# Nanobody substitutions against a cation-chloride cotransporter domain

The target is the prokaryotic cation-chloride cotransporter second C-terminal subdomain domain-containing protein of *Methanococcoides burtonii*.

Target sequence: MLLLTPPLSKEWEEDISRLVQKALQNRIGIVIYAAHPKSGLERHKSINLWIDDKSPEWEISMDLGNMDLAILVGYKLKRKWKASMNLITAVDDEEQKKKAVEYTQTLAELARLPNVNHFALIGSIEGIAHEAPQAALNIFNLSNEPDFELIRRMVELTGSSCLFTIDSGEENALA

Starting nanobody, numbered sequentially along the chain: DVQLQASGGGSVQAGGSLRLSCVASQNLDRFHAMGWYRQVPGSQRERVALINNGGPHYAGSVEGRFTISRDNAKNSIYLQMNNLKPEDSAVYYCRAMTQYDYWGQGTQVTVSS

A model of the two together, with the target as the first chain:
């Protein structure tokens, strides 16, 4: 696992992206820590773990796509910090809320995340950021290339430090 | 278990003001967020204003004209609506949030030209 911070300027974004691709090619997972300038007051108290859209069926599967590293990092931080944890999904409508909550409940059992809260909120991730519970840390997963505009936007919208994970393909949160 | 009662709607001319109130049956500290939403028939309900531990948040169309506030002693939130426009006409609903959503019954606001 390689721990990075976002580049200070756009000129460095290509360099960081190349470093990320090189690490992934060598089966090294990536964690990008984006600090909020006012973080620290509520440090280690609460964690939001954002769960991918699995619509329309929300079927549970041993293949978590890009979520394994985020869940593993969330698990380790929850235990180490004795933090509360919220599993959060963005959904399209009320019918999808029920499916999403059932999915995250099953996921928490399989990933051994005890005593977590489940939130399914109608809207886009950006649109629901203020409706989600406030947390000291928000954890997101990314596909295979960092989106630095998204990273900066989510720190602003959540008002919190964020972690962004990129799976190497070697991670297994359900083992 | 949670009941929300919204009030304060009515009819005003453009440029006028109204103040909406929402009283909760429980202490506001149990909710991580509360807010006001509005709906015109045939459209989706839209967020107007929200208050959470980070403070107030507003839709762009109402920023500078509307103010959300909270009074924990009265278990109430308010929406002060100034400089009202015809496009502000809607049913306004209050919302309180835990892992569950609680909605008030709504109060009609009508702004005439």
């Amino acid at each position: 696992m390689l721990l990075l911070t976002p580049p200070l300027s756009k000129e460095w974004e290509e360099d960081i992206s190349r470093l990320v691709q090189k690490a992934l090619q060598n089966r090294i997972g990536i964690v990008i820590y984006a600090a909020h300038p006012k973080s620290g007051l509520e440090r280690h108290k609460s964690i939001n773990l954002w769960i991918d859209d699995k619509s329309p069926e929300w079927e549970i599967s041993m293949d978590l796509g890009n979520m394994d590293l985020a869940i593993l990092v969330g698990y380790k931080l929850k235990r180490k910090w004795k933090a509360s944890m919220n599993l959060i999904t963005a959904v399209d409508d009320e019918e999808q809320k029920k499916k999403a909550v059932e999915y995250t409940q099953t996921l928490a059992e399989l990933a051994r995340l005890p005593n977590v809260n489940h939130f399914a909120l109608i809207g886009s991730i950006e649109g629901i950021a203020h409706e989600a519970p406030q947390a000291a840390l928000n954890i997101f997963n990314l596909s295979n290339e960092p989106d630095f505009e998204l990273i900066r936007r989510m720190v602003e919208l959540t008002g919190s430090s964020c972690l962004f994970t990129i799976d190497s393909g070697e991670e297994n949160a359900l083992a | 278990d949670v009941q929300l009662q919204a009030s304060g709607g009515g009819s005003v001319q453009a440029g006028g003001s109204l103040r909406l109130s929402c009283v909760a049956s429980q202490n506001l500290d149990r909710f991580h967020a509360m807010g006001w939403y509005r709906q015109v028939p045939g459209s989706q309900r839209e967020r107007v204003a929200l208050i959470n531990n980070g403070g107030p948040h507003y839709a762009g169309s109402v920023e500078g004209r509307f103010t959300i506030s909270r009074d924990n002693a009265k278990n109430s939130i308010y929406l002060q609506m100034n400089n009202l426009k015809p496009e502000d006409s809607a049913v306004y609903y209050c919302r309180a949030m835990t892992q569950y959503d609680y909605w008030g019954q709504g109060t009609q606001v009508t702004v005439s030209s």

All structures and binding changes here are computational predictions, not laboratory measurements.

## CDR2 and CDR3 along the target backbone

Trial 1 makes N52V in the binder's CDR2, and predicted affinity is far lower. N52 hydrogen-bonds to the backbone of target H130. Valine's side chain cannot do this, which may explain why the variant has no reliable placement.

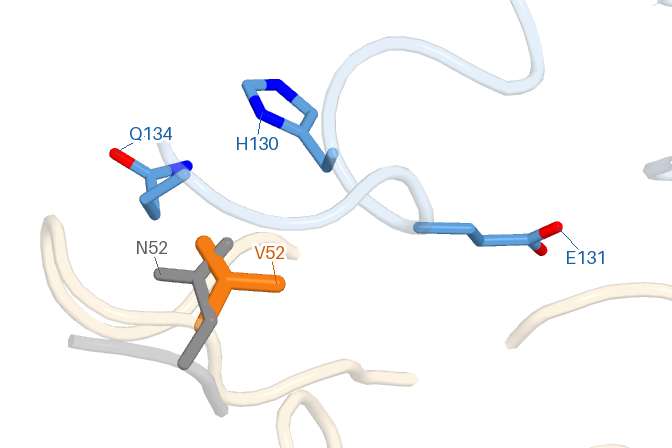
N52V overlaid on the earlier pose, with the old side chain gray, the new one orange, and target H130, E131 and Q134 blue. In every panel, a dashed line is a polar contact in that particular model; the text goes by what most predictions agree on, which may be fewer bonds.

Trial 2, T98G in CDR3, leaves predicted affinity essentially unchanged. Either residue only grazes target F119. Binder Q99 loses its packing against target N117 and F119 and its hydrogen bond to the H118 backbone, suggesting these contacts are dispensable. The starting sequence remains the working design.

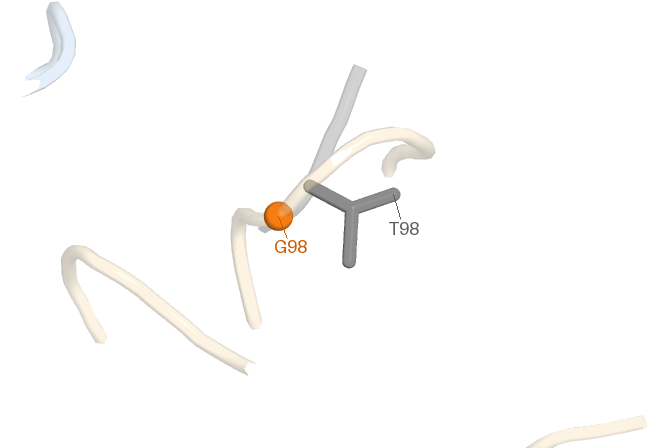
T98G, with no target residue near enough to draw.

Trial 3 combines N52S, H57T and M97Y, and the modelled interface deteriorates sharply. The original residues contact target H130 and E131, whereas the variant finds no dependable position. Shorter CDR2 side chains or a bulky CDR3 tyrosine could each be responsible.

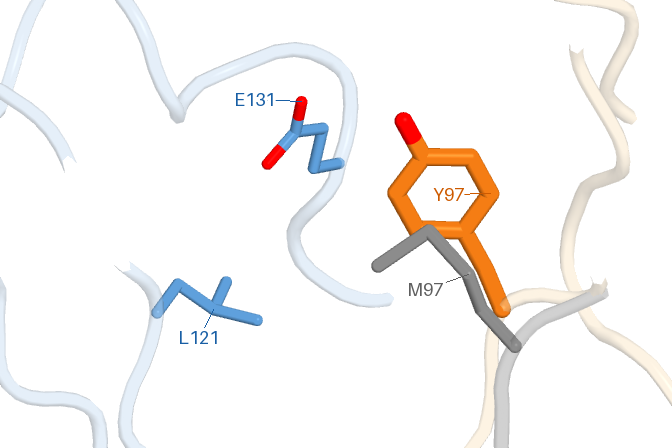
M97Y overlaid on the earlier pose, with target L121 and E131.

In trial 4, L50G, N53Y and Q99V have a strongly negative predicted effect. Glycine removes the side chain lying against target H130 and E131, tyrosine adds bulk near Q134, and valine alters the contact with the N117–F119 strand. The binding mode becomes uncertain, and the causes cannot be separated.

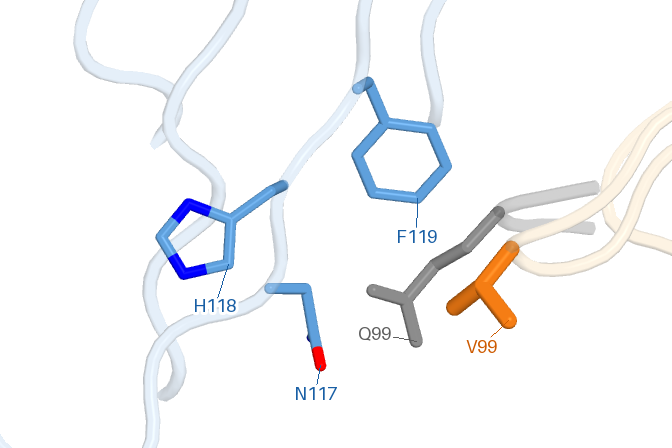
Q99V overlaid on the earlier pose, with target N117, H118 and F119.

## The loops around target E131

Trial 5 introduces H32L in CDR1, and predicted affinity is much lower. H32 rests against target F119 and P133 while hydrogen-bonding to the E131 backbone. Leucine offers only hydrophobic contact, a possible reason no convincing complex emerges.

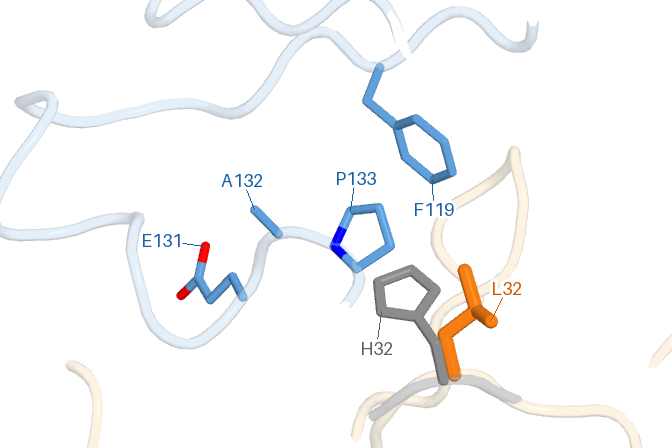
H32L overlaid on the earlier pose, with target F119, E131, A132 and P133.

Trial 6 pairs M97I with T98G, and the modelled interface improves greatly. I97 lies against target E131 as methionine did, and binder Q99 again loses its strand contacts. Since T98G alone is neutral, the gain probably comes from isoleucine, by itself or helped by the glycine. Its branched, less flexible side chain may fit better, though the contacts do not show why. Both substitutions enter the working design.

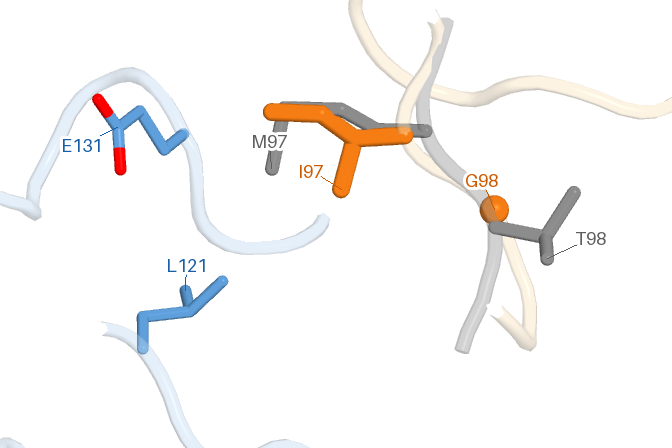
M97I and T98G, with target L121 and E131.

Trial 7 tests N52S alone, with a strongly negative predicted effect. In the working design, N52 touches target Q134 as well as bonding to the H130 backbone. The variant cannot be placed reliably; serine, although polar, may be too short to stand in.

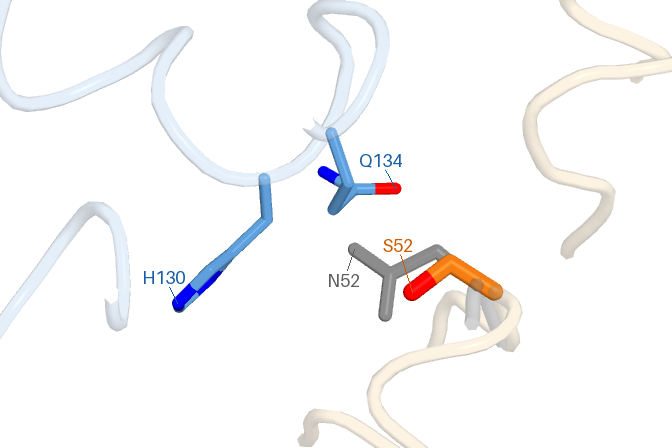
N52S overlaid on the earlier pose, with target H130 and Q134.

With H32Y in trial 8, predicted affinity is far lower, and the binding geometry is unresolved. Tyrosine keeps an aromatic ring for target F119 and P133, but its more distant polar group probably cannot reproduce histidine's bond to the E131 backbone.

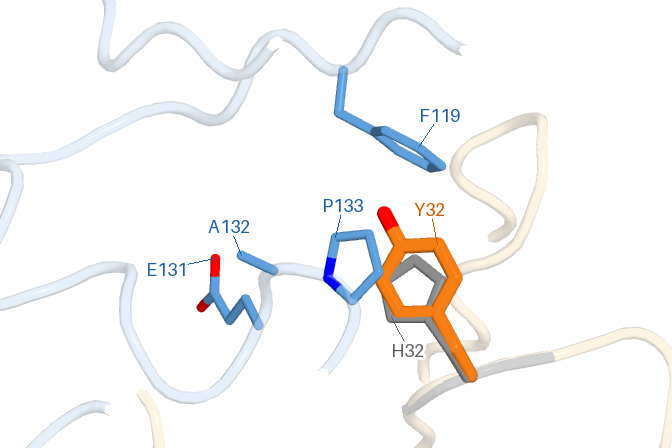
H32Y overlaid on the earlier pose, with target F119, E131, A132 and P133.

Trial 9 makes N52L and D101Y, and the modelled interface deteriorates severely. Leucine cannot supply the hydrogen bond to target H130, and tyrosine lacks the charge for the salt bridge with target K97. Either loss might leave the binder without a clear docking position.

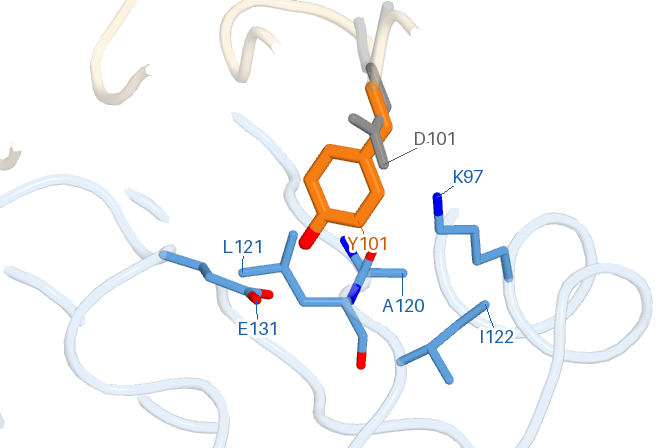
D101Y overlaid on the earlier pose, with target K97, A120, L121, I122 and E131.

Trial 10, L50K, gives much lower predicted affinity and no trustworthy complex. L50 sits against target H130 and E131. Although lysine might seem a good partner for glutamate, this spot appears to need nonpolar packing, perhaps because binder R47 and R95 already pair with that charge.

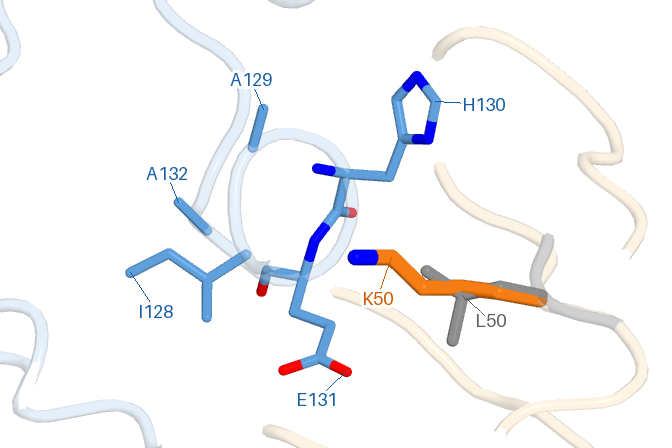
L50K overlaid on the earlier pose, with target I128 through A132.

Trial 11 brings together H32Y, H57F and Q99E, and the predicted effect is strongly negative. Beforehand, H57 leans on target H130 and Q99 only skims the target strand; the new contacts are uncertain. H32Y, already damaging alone, could account for the result.

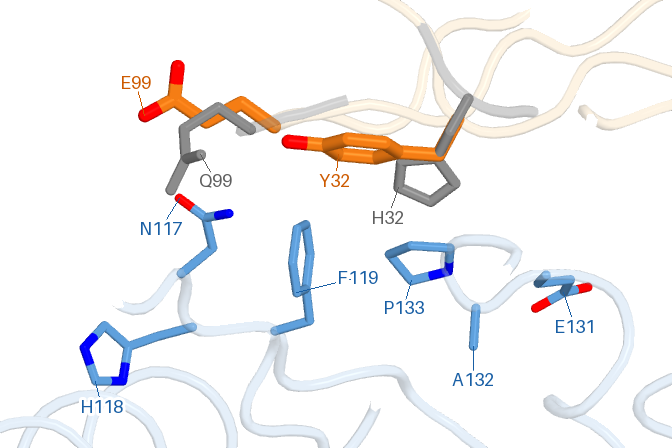
H32Y and Q99E, with target N117 through F119 and E131 through P133.

For R95I and Q99I in trial 12, predicted affinity is far lower, with no well-defined bound arrangement. R95 forms a salt bridge with target E131 that isoleucine cannot make. Since Q99 has little contact, the lost charge is the likelier cause, though it is not tested alone.

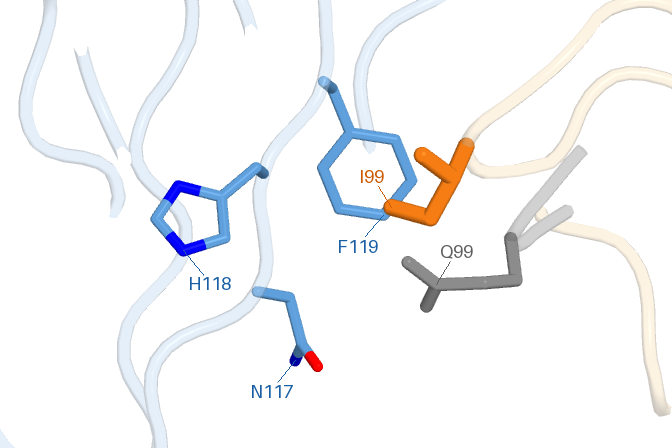
Q99I overlaid on the earlier pose, with target N117, H118 and F119.

## CDR1 and CDR2 beside target H130 to Q134

Trial 13 makes G54Q, and predicted affinity is higher. Glycine has no consistent target contact, whereas glutamine hydrogen-bonds to target Q134 and the backbone of L157 and T158. Reaching this helix end with a long polar side chain seems to outweigh the loss of binder N52's packing against Q134. G54Q joins the working design.

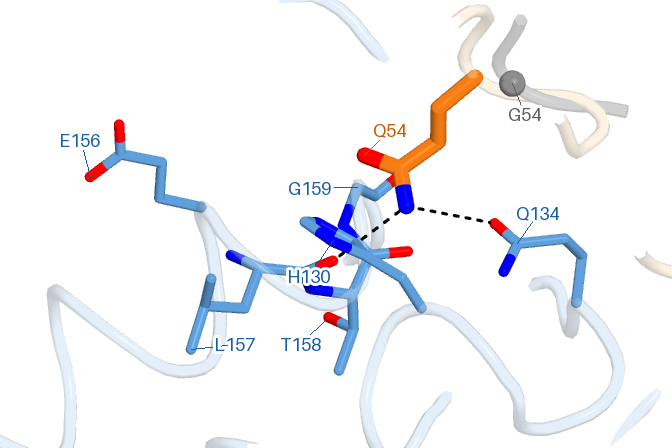
G54Q, with target H130, Q134 and E156 through G159.

Trial 14 combines H32F and A33R, and the modelled interface deteriorates sharply, leaving the binder's position in doubt. Phenylalanine cannot form histidine's bond to the target E131 backbone. Arginine may also crowd the spot where alanine just brushes target H130 and E131.

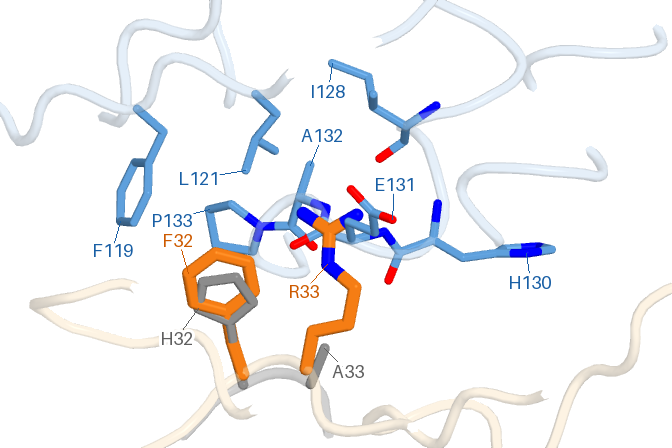
A33R and H32F overlaid on the earlier pose, with target residues including F119, H130, E131 and P133.

In trial 15, N53T, H57M and G98L have a strongly negative predicted effect. They replace the ring lying against target H130 and change residues that lightly touch target Q134 and F119. Without a credible model of the complex, no single cause stands out.

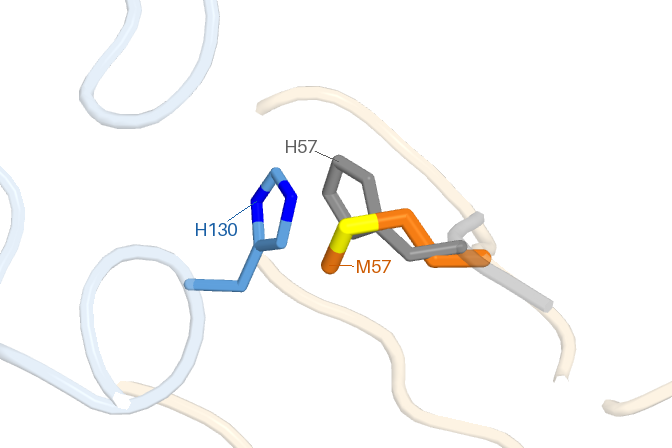
H57M, with target H130.

Trial 16 isolates H57T, and predicted affinity is much lower. Threonine still contacts target H130, but may cover it less well than a histidine ring. Binder R95 also now lies near the similarly positive target K97, so repulsion could contribute.

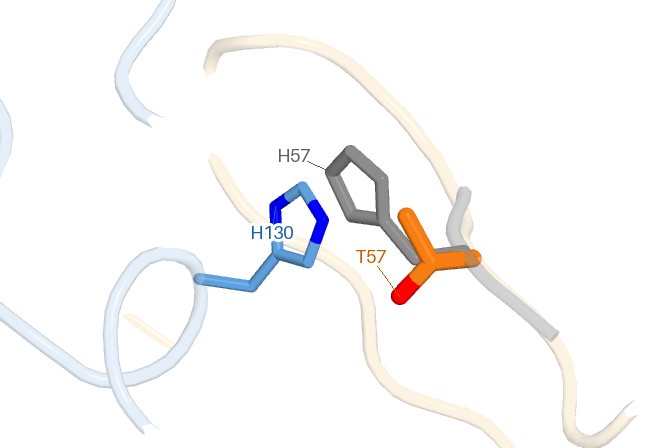
H57T, with target H130.

Trial 17 introduces A33D, and the modelled interface deteriorates severely, with no secure placement. A33 sits just within reach of target H130 and E131. Aspartate there probably adds both crowding and repulsion from the glutamate.

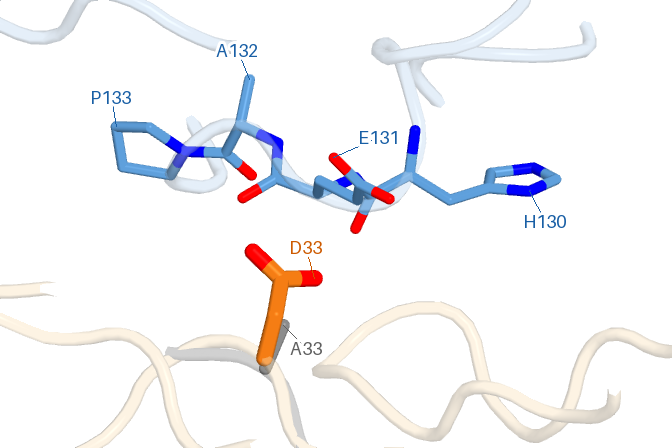
A33D overlaid on the earlier pose, with target H130 through P133.

Trial 18 makes M34L, N53Q and Y100D, and the predicted effect is positive. The longer Q53 settles against target Q134, which asparagine only grazed, and binder Q99 regains packing with target F119. Positions 34 and 100 have no persistent target contact before or after. Credit cannot be assigned to one substitution, and all three are carried forward.

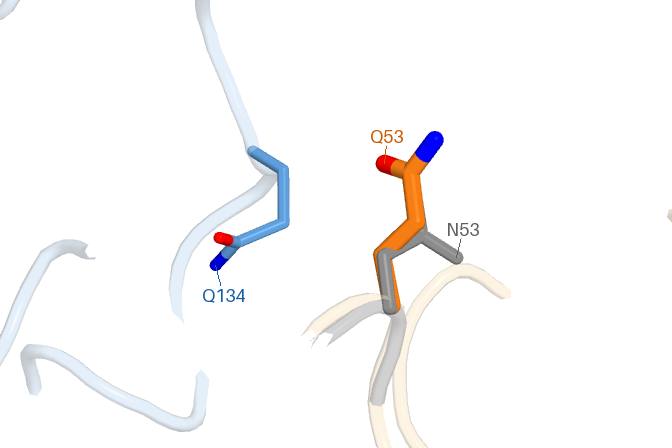
N53Q, with target Q134.

## The whole interface

The best design carries M34L, N53Q, G54Q, M97I, T98G and Y100D. Its interface is confidently modelled, and its predicted affinity is far higher than that of the starting nanobody.

Final sequence: DVQLQASGGGSVQAGGSLRLSCVASQNLDRFHALGWYRQVPGSQRERVALINQQGPHYAGSVEGRFTISRDNAKNSIYLQMNNLKPEDSAVYYCRAIGQDDYWGQGTQVTVSS

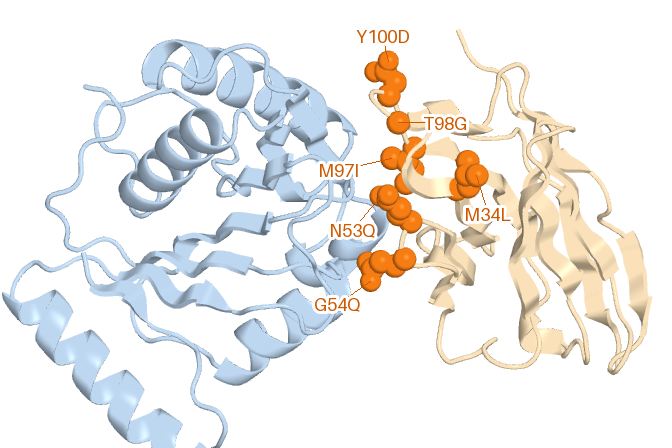
The final complex, with the target pale blue, the binder pale orange and side chains that differ from the start as orange spheres.

The predictions favor a binder that surrounds target E131, with salt bridges from R47 and R95, a hydrogen bond from Y37, and nonpolar packing from L50 and I97, the latter alongside G98. Binder D101 adds a salt bridge to target K97. Support for Y37, R47, R95 and D101 comes mainly from modelled contacts, since none is substituted alone.

They also favor precisely sized polar side chains: histidine at binder position 32 for the target E131 backbone, F119 and P133; asparagine at 52 for the H130 backbone; and histidine at 57 against H130. Glutamine at 54, and possibly at 53, suits the edge around target Q134.

The changes to avoid, by these predictions, are leucine or larger aromatics at binder position 32, valine or serine at 52, threonine at 57, lysine at 50, and aspartate or probably other bulky residues at 33.